Fitting an antibody to a mixed polar and hydrophobic surface

A site built from loops, strands and part of a helix poses a mixed chemical problem. Its hydrophobic side chains offer surface to bury, while its hydroxyls, amides and exposed backbone need new hydrogen-bond partners wherever a binder displaces water. The site considered here belongs to an unannotated protein from a freshwater metagenome.

The target sequence, possibly a single domain of that protein: MISQTPAGLVSAPKGSAITLVVSKGSKFVFIPNVYSIETTKATAALKDLGLKVKIRSIGKKSVKYVTNVSPKVGAKVLRGTVVTITVG

The starting antibody Fv: VH: EVQLVESGGGLVQPKGSLKLSCAASGFTIRKYEMNWVRQAPGKGLEWVARIAPDFFQGATYYADSVKDRFTISRDDSQSMLYLQMNNLKTEDTAMYYCVRGPGNLFKPGTGRPFEYWGQGTLVTVSA VL: DIQMTQSTSSLSASLGDRVTISCRASQDVKKNLNWYQQKPDGTVKVLIYYASKLQSGVPSRFSGSGSGTDYSLTISNLEQEDIATYFCQQTLIPPWTFGGGTKLEIK

This is the structural model for those sequences.
């Protein structure tokens, strides 16, 4: 969830722009250790941190587990960063 | 003080079942990766199973040697970790250790020590 | 799976000696390597994590080193209480495999 706006403090004298204040909290998150986590649970955890998830699937098994993650575990990234998990 | 106390081991025949328990105290069990590690007599350590913290909804993972026969679970309110062992084989004979793994999954560069180990409970699978 | 090899299964040394126990991984584990001590009574504790970081409460005569596929545990000034079996473990990619162990005896 991306947080948003605005303070009601908008001083709007004649001709002024209105500035919205939307964000709170850290704009950075750390990549959690999702190795060996089942695909749906790993995806849910990453999305709960405000990350986007790209899945690279290998093999034909119906239940797959994370075997790789990029950016690496512990990397400090912006909210909204695409995290690629390889599942197999 | 962190303590892990295993129980439920014993003698069982092949194809039988046992359920191991581990009583955990001194920490909040759902916040840590919890593991079972075993050691056959005269052999080395073998990781068996993991249940992840509640952050990952308790996701499980198993060694290939036990997959589809063993089930790891936990009871957060009773602070208990379990290992249900079905269709036991003689090669499952081992001391089984309850082990607390990492709790802070976001801290960069800290590694993943298996920091606290119980005393073990012995499972013997013999005809 | 990443295989962990401790080529020396048994090692004999004298009190006061410096001993080195080796561990090789089948692929780069990027320092995700722990060392454990198992006493004769079966109790296990972590000594070293992340290749070289000393666990709290562990004597400084224990140290770890290495990178890539080759890692070492060094025990300086060997003491009687160091009689144990030592295991390495990789923690980069599950399953989190252990080496076969190196049994240390005091002669």
């Amino acid at each position: 969830m991306i947080s948003q706006t605005p303070a009601g403090l908008v001083s709007a004298p004649k001709g002024s722009a209105i500035t919205l204040v939307v964000s709170k909290g850290s704009k950075f998150v750390f990549i959690p250790n999702v190795y060996s986590i089942e695909t749906t649970k790993a995806t849910a955890a990453l999305k709960d941190l405000g990350l986007k998830v790209k899945i690279r699937s290998i093999g034909k098994k119906s239940v797959k587990y994370v075997t790789n993650v990029s950016p690496k575990v512990g990397a400090k990234v912006l909210r909204g960063t695409v995290v690629t998990i390889t599942v197999g | 003080e962190v303590q892990l106390v295993e129980s439920g081991g014993g003698l069982v025949q092949p194809k039988g079942s046992l359920k191991l328990s581990c009583a955990a105290s001194g920490f909040t069990i759902r916040k840590y990766e919890m593991n079972w590690v075993r050691q056959a007599p005269g052999k080395g350590l073998e990781w068996v199973a993991r249940i992840a913290p509640d952050f990952f909804q308790g996701a499980t993972y198993y060694a290939d040697s036990v997959k589809d026969r063993f089930t790891i679970s936990r009871d957060d309110s009773q602070s208990m970790l379990y290992l249900q062992m079905n269709n036991l084989k003689t090669e499952d004979t081992a001391m089984y250790y309850c082990v607390r793994g990492p709790g802070n999954l976001f801290k960069p560069g800290t590694g993943r020590p298996f920091e606290y180990w119980g005393q073990g409970t012995l499972v013997t699978v013999s005809a | 799976d990443i295989q962990m090899t401790q080529s020396t299964s048994s090692l004999s040394a004298s009190l006061g000696d410096r001993v080195t126990i080796s561990c090789r991984a089948s692929q780069d584990v990027k320092k995700n390597l722990n060392w454990y001590q198992q006493k004769p009574d079966g109790t296990v504790k972590v000594l070293i994590y992340y290749a070289s970081k000393l666990q709290s409460g562990v004597p400084s005569r224990f140290s770890g080193s290495g990178s890539g596929t080759d890692y070492s545990l060094t025990i300086s000034n060997l003491e009687q209480e160091d009689i144990a079996t030592y295991f390495c473990q990789q923690t980069l990619i599950p399953p989190w495999t252990f080496g076969g162990g190196t049994k240390l005896e005091i002669k």

All structures and binding outcomes were computed predictions, and none was measured in an experiment. Antibody residues carry H: for the heavy chain or L: for the light chain, and target residues have no prefix. Numbering runs sequentially along each chain rather than following an antibody scheme. Each design was made from the current lead, the best sequence up to that point.

H:F55L/L:L92V/L:I93V/L:P94V was predicted to be strongly unfavorable for binding. In the starting antibody, H:Phe55 in CDR-H2 lay against Pro32, Ala45 and Leu49, while L:Pro94 in CDR-L3 rested on Tyr35 and Ser36. The variant could not be placed reliably on the target, so no single mutation could be blamed.

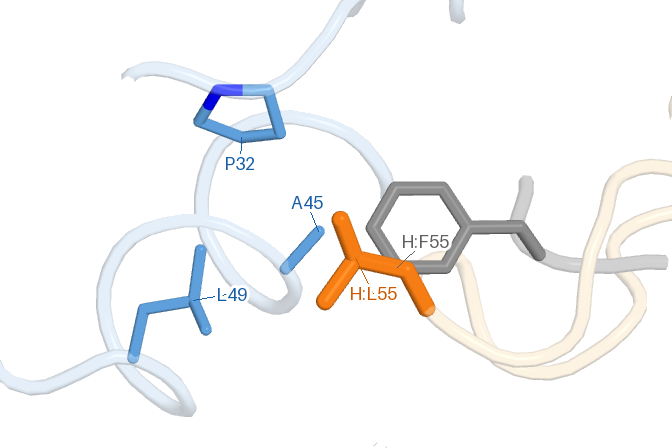
H:F55L beside Pro32, Ala45 and Leu49, with the old side chain in gray, the new one in orange and target residues in blue. In every panel, a dashed line is a polar contact in that particular model; the text goes by what most predictions agree on, which may be fewer bonds.

H:A52Q versus the current lead was roughly a tie in predicted binding, and it was not kept. The longer CDR-H2 side chain settled against Ile37, which alanine had only grazed. However, the antibody shifted and H:Gln57 lost its hold on Lys41, so gains and losses may have cancelled.

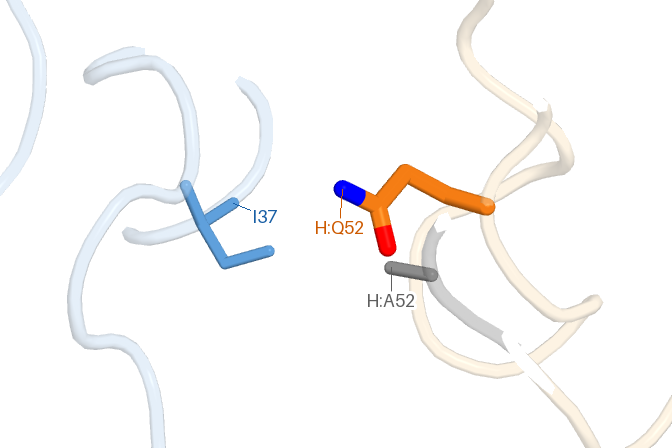
H:A52Q beside target Ile37.

H:F55H/H:P108A, compared with the current lead, produced much looser predicted binding. It put a more polar ring at a hydrophobic contact and removed a CDR-H3 proline that had rested on Phe30 and Gly74. Either could have been costly, but there was no dependable model of the complex to show how.

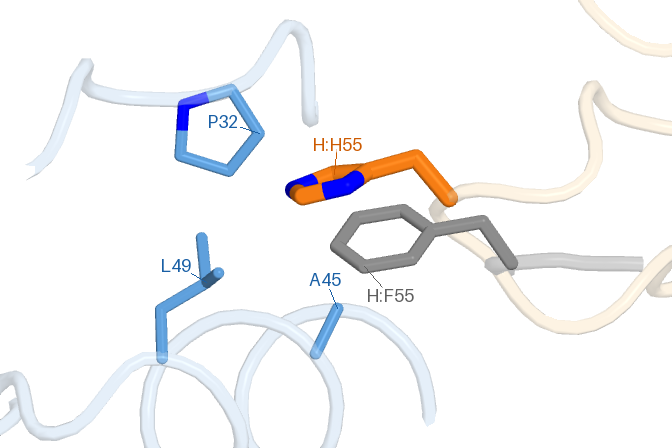
H:F55H with target Pro32, Ala45 and Leu49.

Following H:R112Y, the complex was predicted to be more stable, and this design became the current lead. Tyrosine, like arginine, only brushed Asn33, so its own contacts did not explain the gain. Elsewhere in CDR-H3, H:Phe106 reached Phe30 and Ile31, and H:Thr110 met Tyr35. A close approach between positively charged H:Lys67 and Lys61 also disappeared, suggesting that the benefit was indirect.

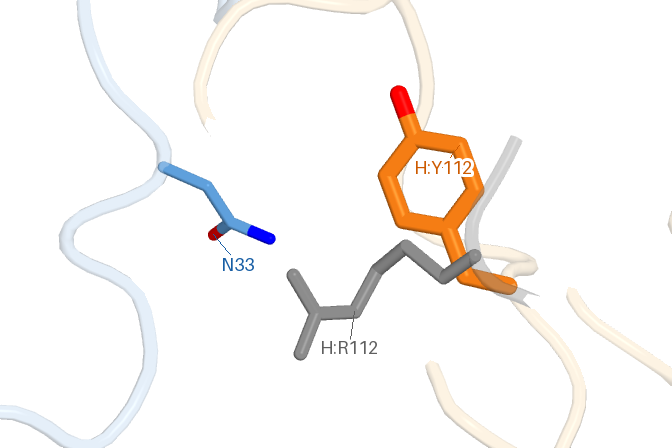
H:R112Y near target Asn33.

H:R50K/H:F56L/H:G109S/L:P94N was computed to be highly unfavorable for binding. In the current lead, H:Arg50 hydrogen-bonded to the backbone and side chain of Ser36, and H:Phe56 sat against Asn33, Val34, Ile37 and Ala45. Lysine keeps arginine's charge but lacks its broad, planar hydrogen-bonding group, and leucine covers less surface than phenylalanine. These remained only possible causes, since the variant's placement was uncertain.

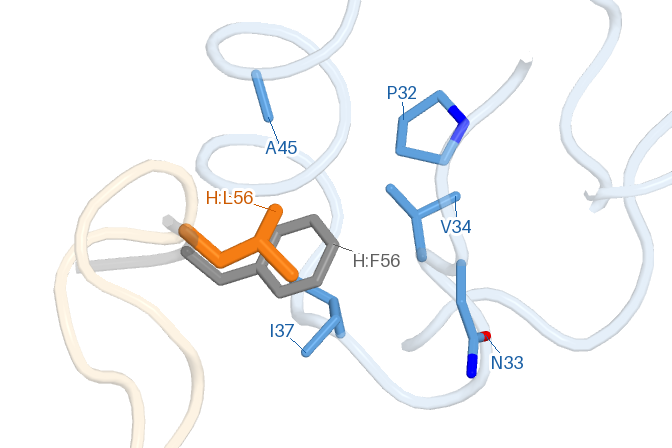
H:F56L among target Pro32, Asn33, Val34, Ile37 and Ala45.

H:A59V versus the current lead gave a large advantage in predicted binding to the lead. This CDR-H2 alanine fitted against Ile37 and Lys41. No reliable arrangement emerged with valine, whose branched side chain may have been too bulky for the space.

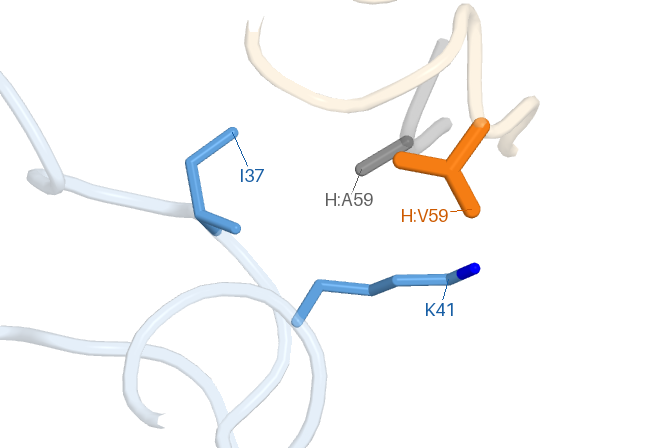
H:A59V beside target Ile37 and Lys41.

H:F55I/H:T110P/H:Y112R/L:N32H produced tighter predicted binding than the current lead, and the whole set was carried forward. The antibody shifted, and the restored H:Arg112 now lay against Tyr35 and Ser36 and hydrogen-bonded to the Tyr35 backbone. L:His32 in CDR-L1 gained contact with Tyr35, H:Pro110 preserved threonine's contact there, and H:Ile55 retained only Pro32.

New hydrogen bonds also joined H:Gln57 to Lys41, H:Tyr61 to the Glu38 backbone, and the H:Gly111 backbone to Asn33. This network may have outweighed the lost packing and a lost backbone bond between H:Leu105 and Asn33, although no mutation could be credited individually.

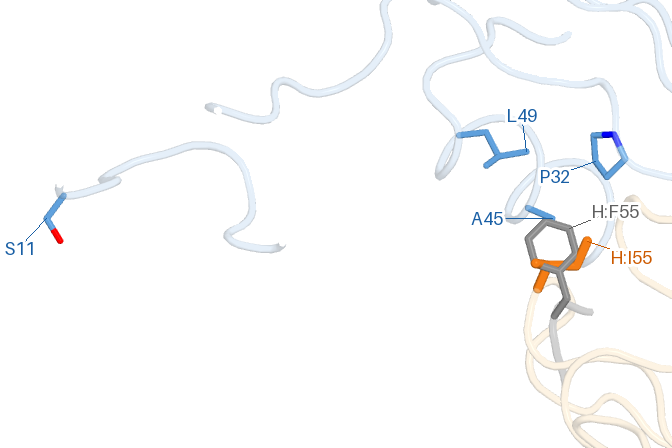
H:F55I with target Ser11, Pro32, Ala45 and Leu49.

Following L:K30N, the modelled complex was about equally stable, and the current lead stayed. Lysine at this CDR-L1 position had only skimmed Thr67, and asparagine made similarly faint contact with Thr67 and Asn68.

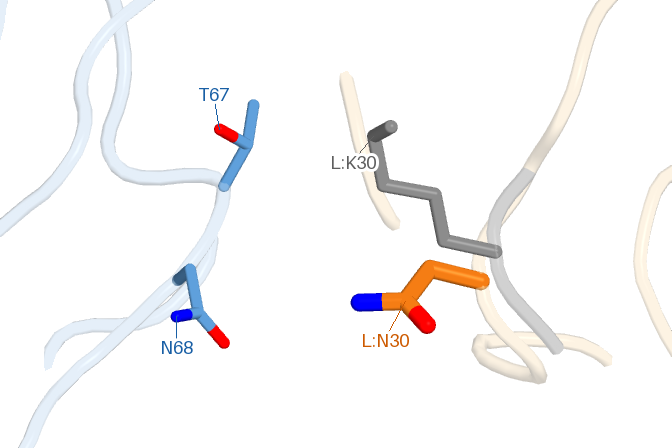
L:K30N near target Thr67 and Asn68.

L:K30N/L:W96F was predicted to be strongly favorable for binding, and it became the current lead. In CDR-L3, phenylalanine gave up tryptophan's hydrogen bond to Ser36 but stayed against that residue. L:Asn30 now hydrogen-bonded to the Thr67 backbone, the H:Pro110 backbone bonded to Asn33, and L:Ile93 met Tyr65. Because L:K30N alone had been neutral, the gain required L:W96F, by itself or in cooperation with asparagine. The smaller ring may have let neighboring loops settle closer.

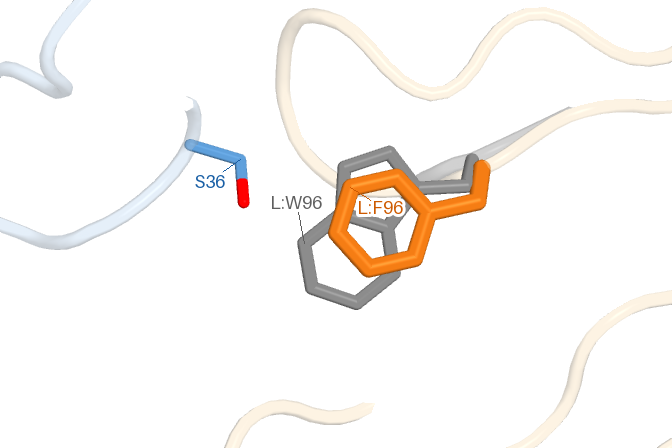
L:W96F beside target Ser36.

With H:F56L set against the current lead, predicted binding heavily favored the lead. Phenylalanine had spanned Val34, Ile37, Ala42 and Ala45, whereas leucine reached only Ile37. Hydrophobic character alone was apparently insufficient, and this patch between loop and helix seemed to need the breadth of the ring.

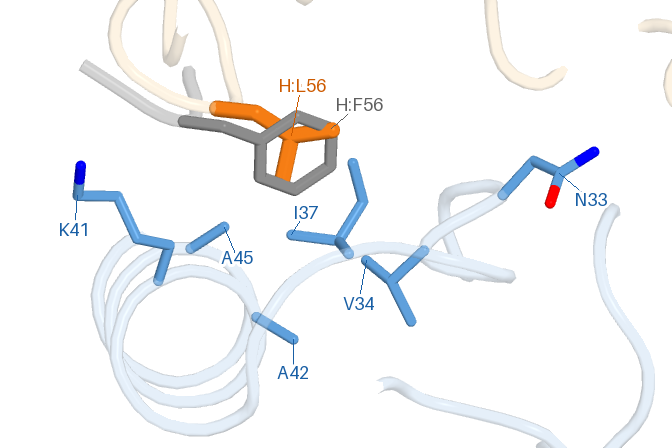
H:F56L with target residues including Val34, Ile37, Ala42 and Ala45.

H:F106V produced predicted binding roughly equivalent to that of the current lead and was not adopted. Although H:Phe106 had touched the target in earlier designs, it no longer did so consistently, and neither did valine. There was probably little to lose by shrinking it.

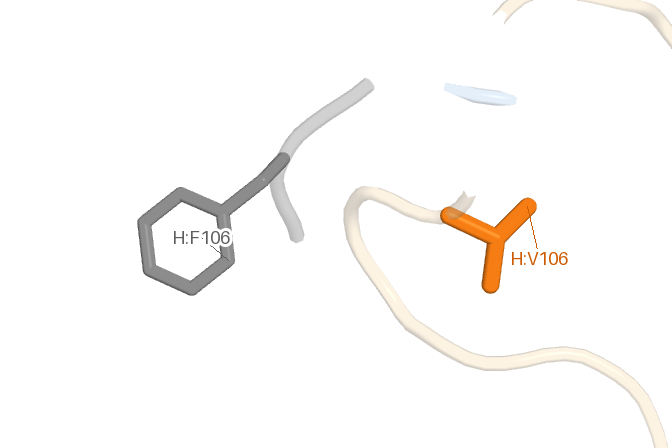
H:F106V with the old binder overlaid on the new pose and no target residue near enough to draw.

Following H:R50G/H:F106L/L:N30Y/L:L92Y, the complex was predicted to be far less stable. Glycine lost the hydrogen bonds from H:Arg50 to Ser36, and L:Tyr30 exchanged the bond to Thr67 for contact with Lys72. The antibody sat differently, with L:Tyr92 against Tyr35 and Val73 and its backbone bonded to Asn33. The new contacts apparently could not replace the old polar ones.

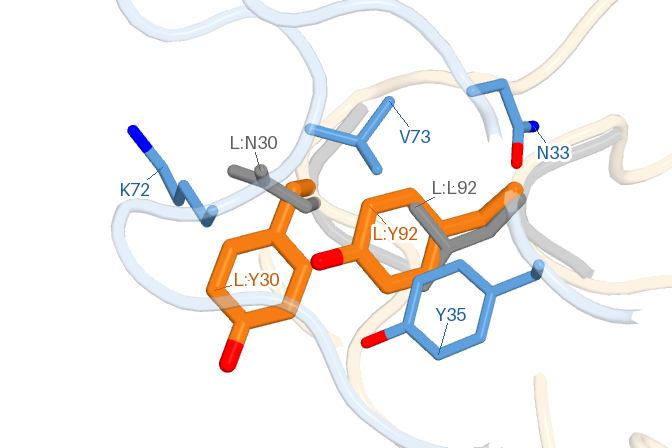
L:L92Y/L:N30Y with target Asn33, Tyr35, Lys72 and Val73, the old binder overlaid on the new pose.

H:P113G/L:N30K/L:H32N/L:F96W was very unfavorable for predicted binding. Returning the light chain to its starting sequence removed the contacts of L:Asn30 with Thr67 and L:His32 with Tyr35. The antibody shifted, and H:Arg112 lost its Tyr35 packing and Ser36 hydrogen bond. Glycine made no lasting contact but might have loosened CDR-H3, an effect that could not be separated from the reversions.

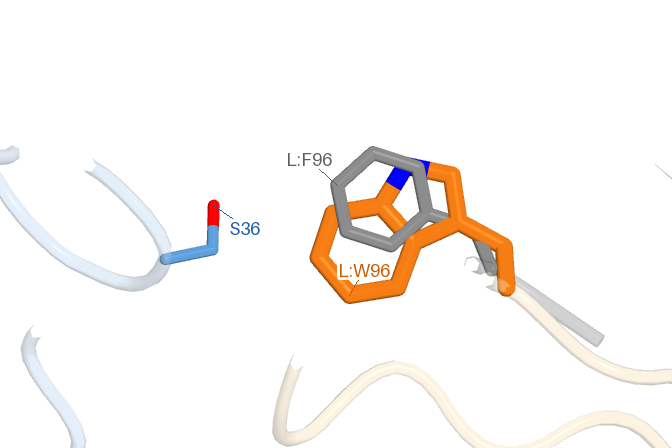
L:F96W beside target Ser36.

H:N104D/H:P113Y/L:N30K/L:P95Q versus the current lead left the lead far ahead in predicted binding. Among the mutated residues, only L:Asn30 had made a firm contact, and lysine lost that bond to Thr67. Hydrogen bonds from H:Pro110 to Asn33 and H:Arg112 to Ser36 also vanished, despite gains elsewhere. Replacing the prolines may have altered loop shape even though neither held the target directly.

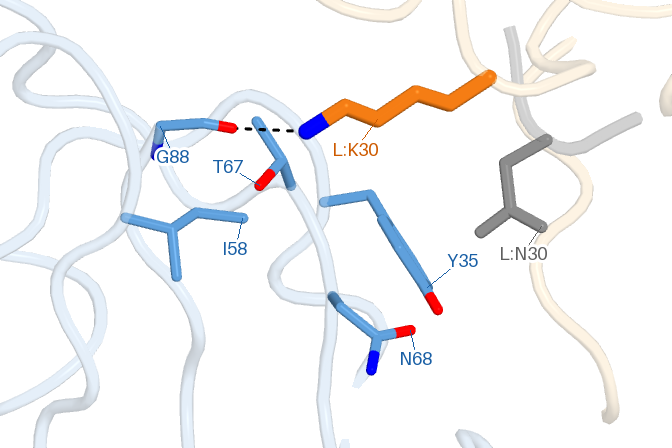
L:N30K with target Tyr35, Ile58, Thr67, Asn68 and Gly88.

L:H32Q, compared with the current lead, produced about the same computed binding and was not kept. Glutamine lay against Tyr35 as histidine had, suggesting that this contact did not require a ring.

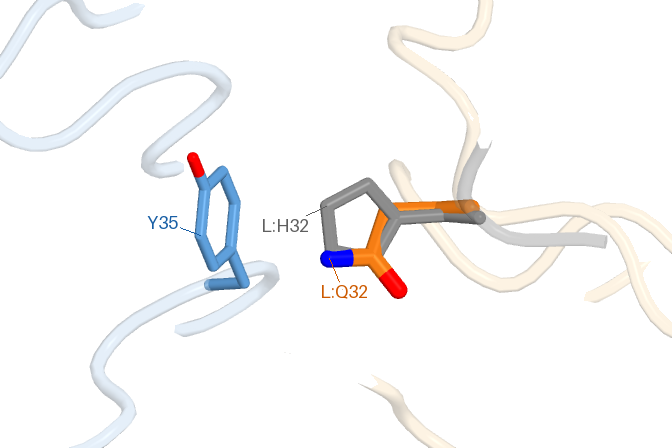
L:H32Q beside target Tyr35.

Following H:K107R, the complex was expected to be about as stable as before, so the current lead stood. The exchange preserved a positive charge in CDR-H3, and neither side chain engaged the target consistently.

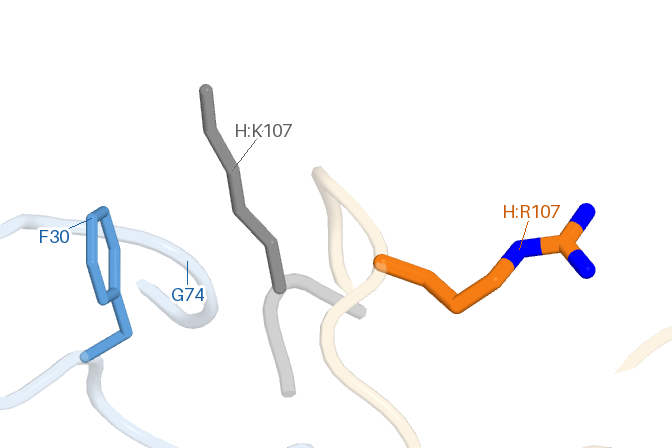
H:K107R with target Phe30 and Gly74.

The best design overall carried H:F55I/H:T110P/L:K30N/L:N32H/L:W96F. It was predicted to bind far better than the starting antibody, and its interface was modelled with confidence.

Its sequence: VH: EVQLVESGGGLVQPKGSLKLSCAASGFTIRKYEMNWVRQAPGKGLEWVARIAPDIFQGATYYADSVKDRFTISRDDSQSMLYLQMNNLKTEDTAMYYCVRGPGNLFKPGPGRPFEYWGQGTLVTVSA VL: DIQMTQSTSSLSASLGDRVTISCRASQDVNKHLNWYQQKPDGTVKVLIYYASKLQSGVPSRFSGSGSGTDYSLTISNLEQEDIATYFCQQTLIPPFTFGGGTKLEIK

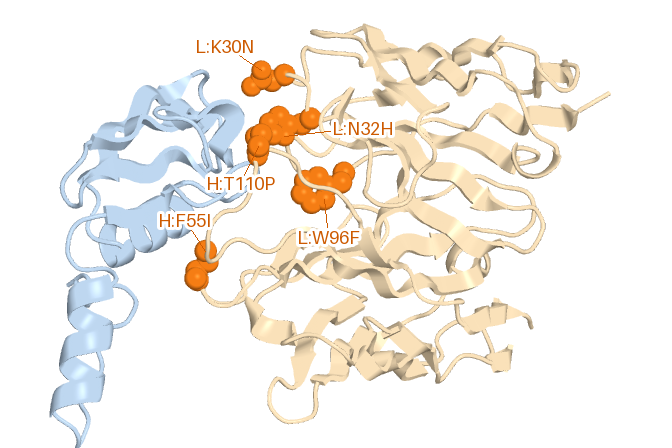
The whole final complex, with the target in pale blue, the antibody in pale orange and side chains that differ from the start as orange spheres.

For this target, the predictions favored a broad aromatic contact beside a network of hydrogen bonds. H:Phe56 covered Val34, Ile37, Ala42 and Ala45, with small H:Ala59 nearby at Lys41. H:Arg50 and H:Arg112 bonded to Ser36, the backbone from H:Gly109 to H:Gly111 engaged Asn33, and H:Gln57 and H:Tyr61 bonded to Lys41 and the Glu38 backbone, respectively. In the light chain, the favored combination was phenylalanine at L:96 against Ser36, a short amide at L:30 for the Thr67 backbone, and histidine or glutamine at L:32 against Tyr35, with nonpolar CDR-L3 residues covering Tyr65 and Thr67.

The predictions argued most directly against replacing H:Phe56 with leucine or enlarging H:Ala59 to valine. Combined mutations also cautioned, less specifically, against losing H:Arg50, L:Asn30 or H:Pro113. Positions without lasting contact in the best design, such as H:106 and H:107, tolerated the single mutations tried but offered no predicted gain.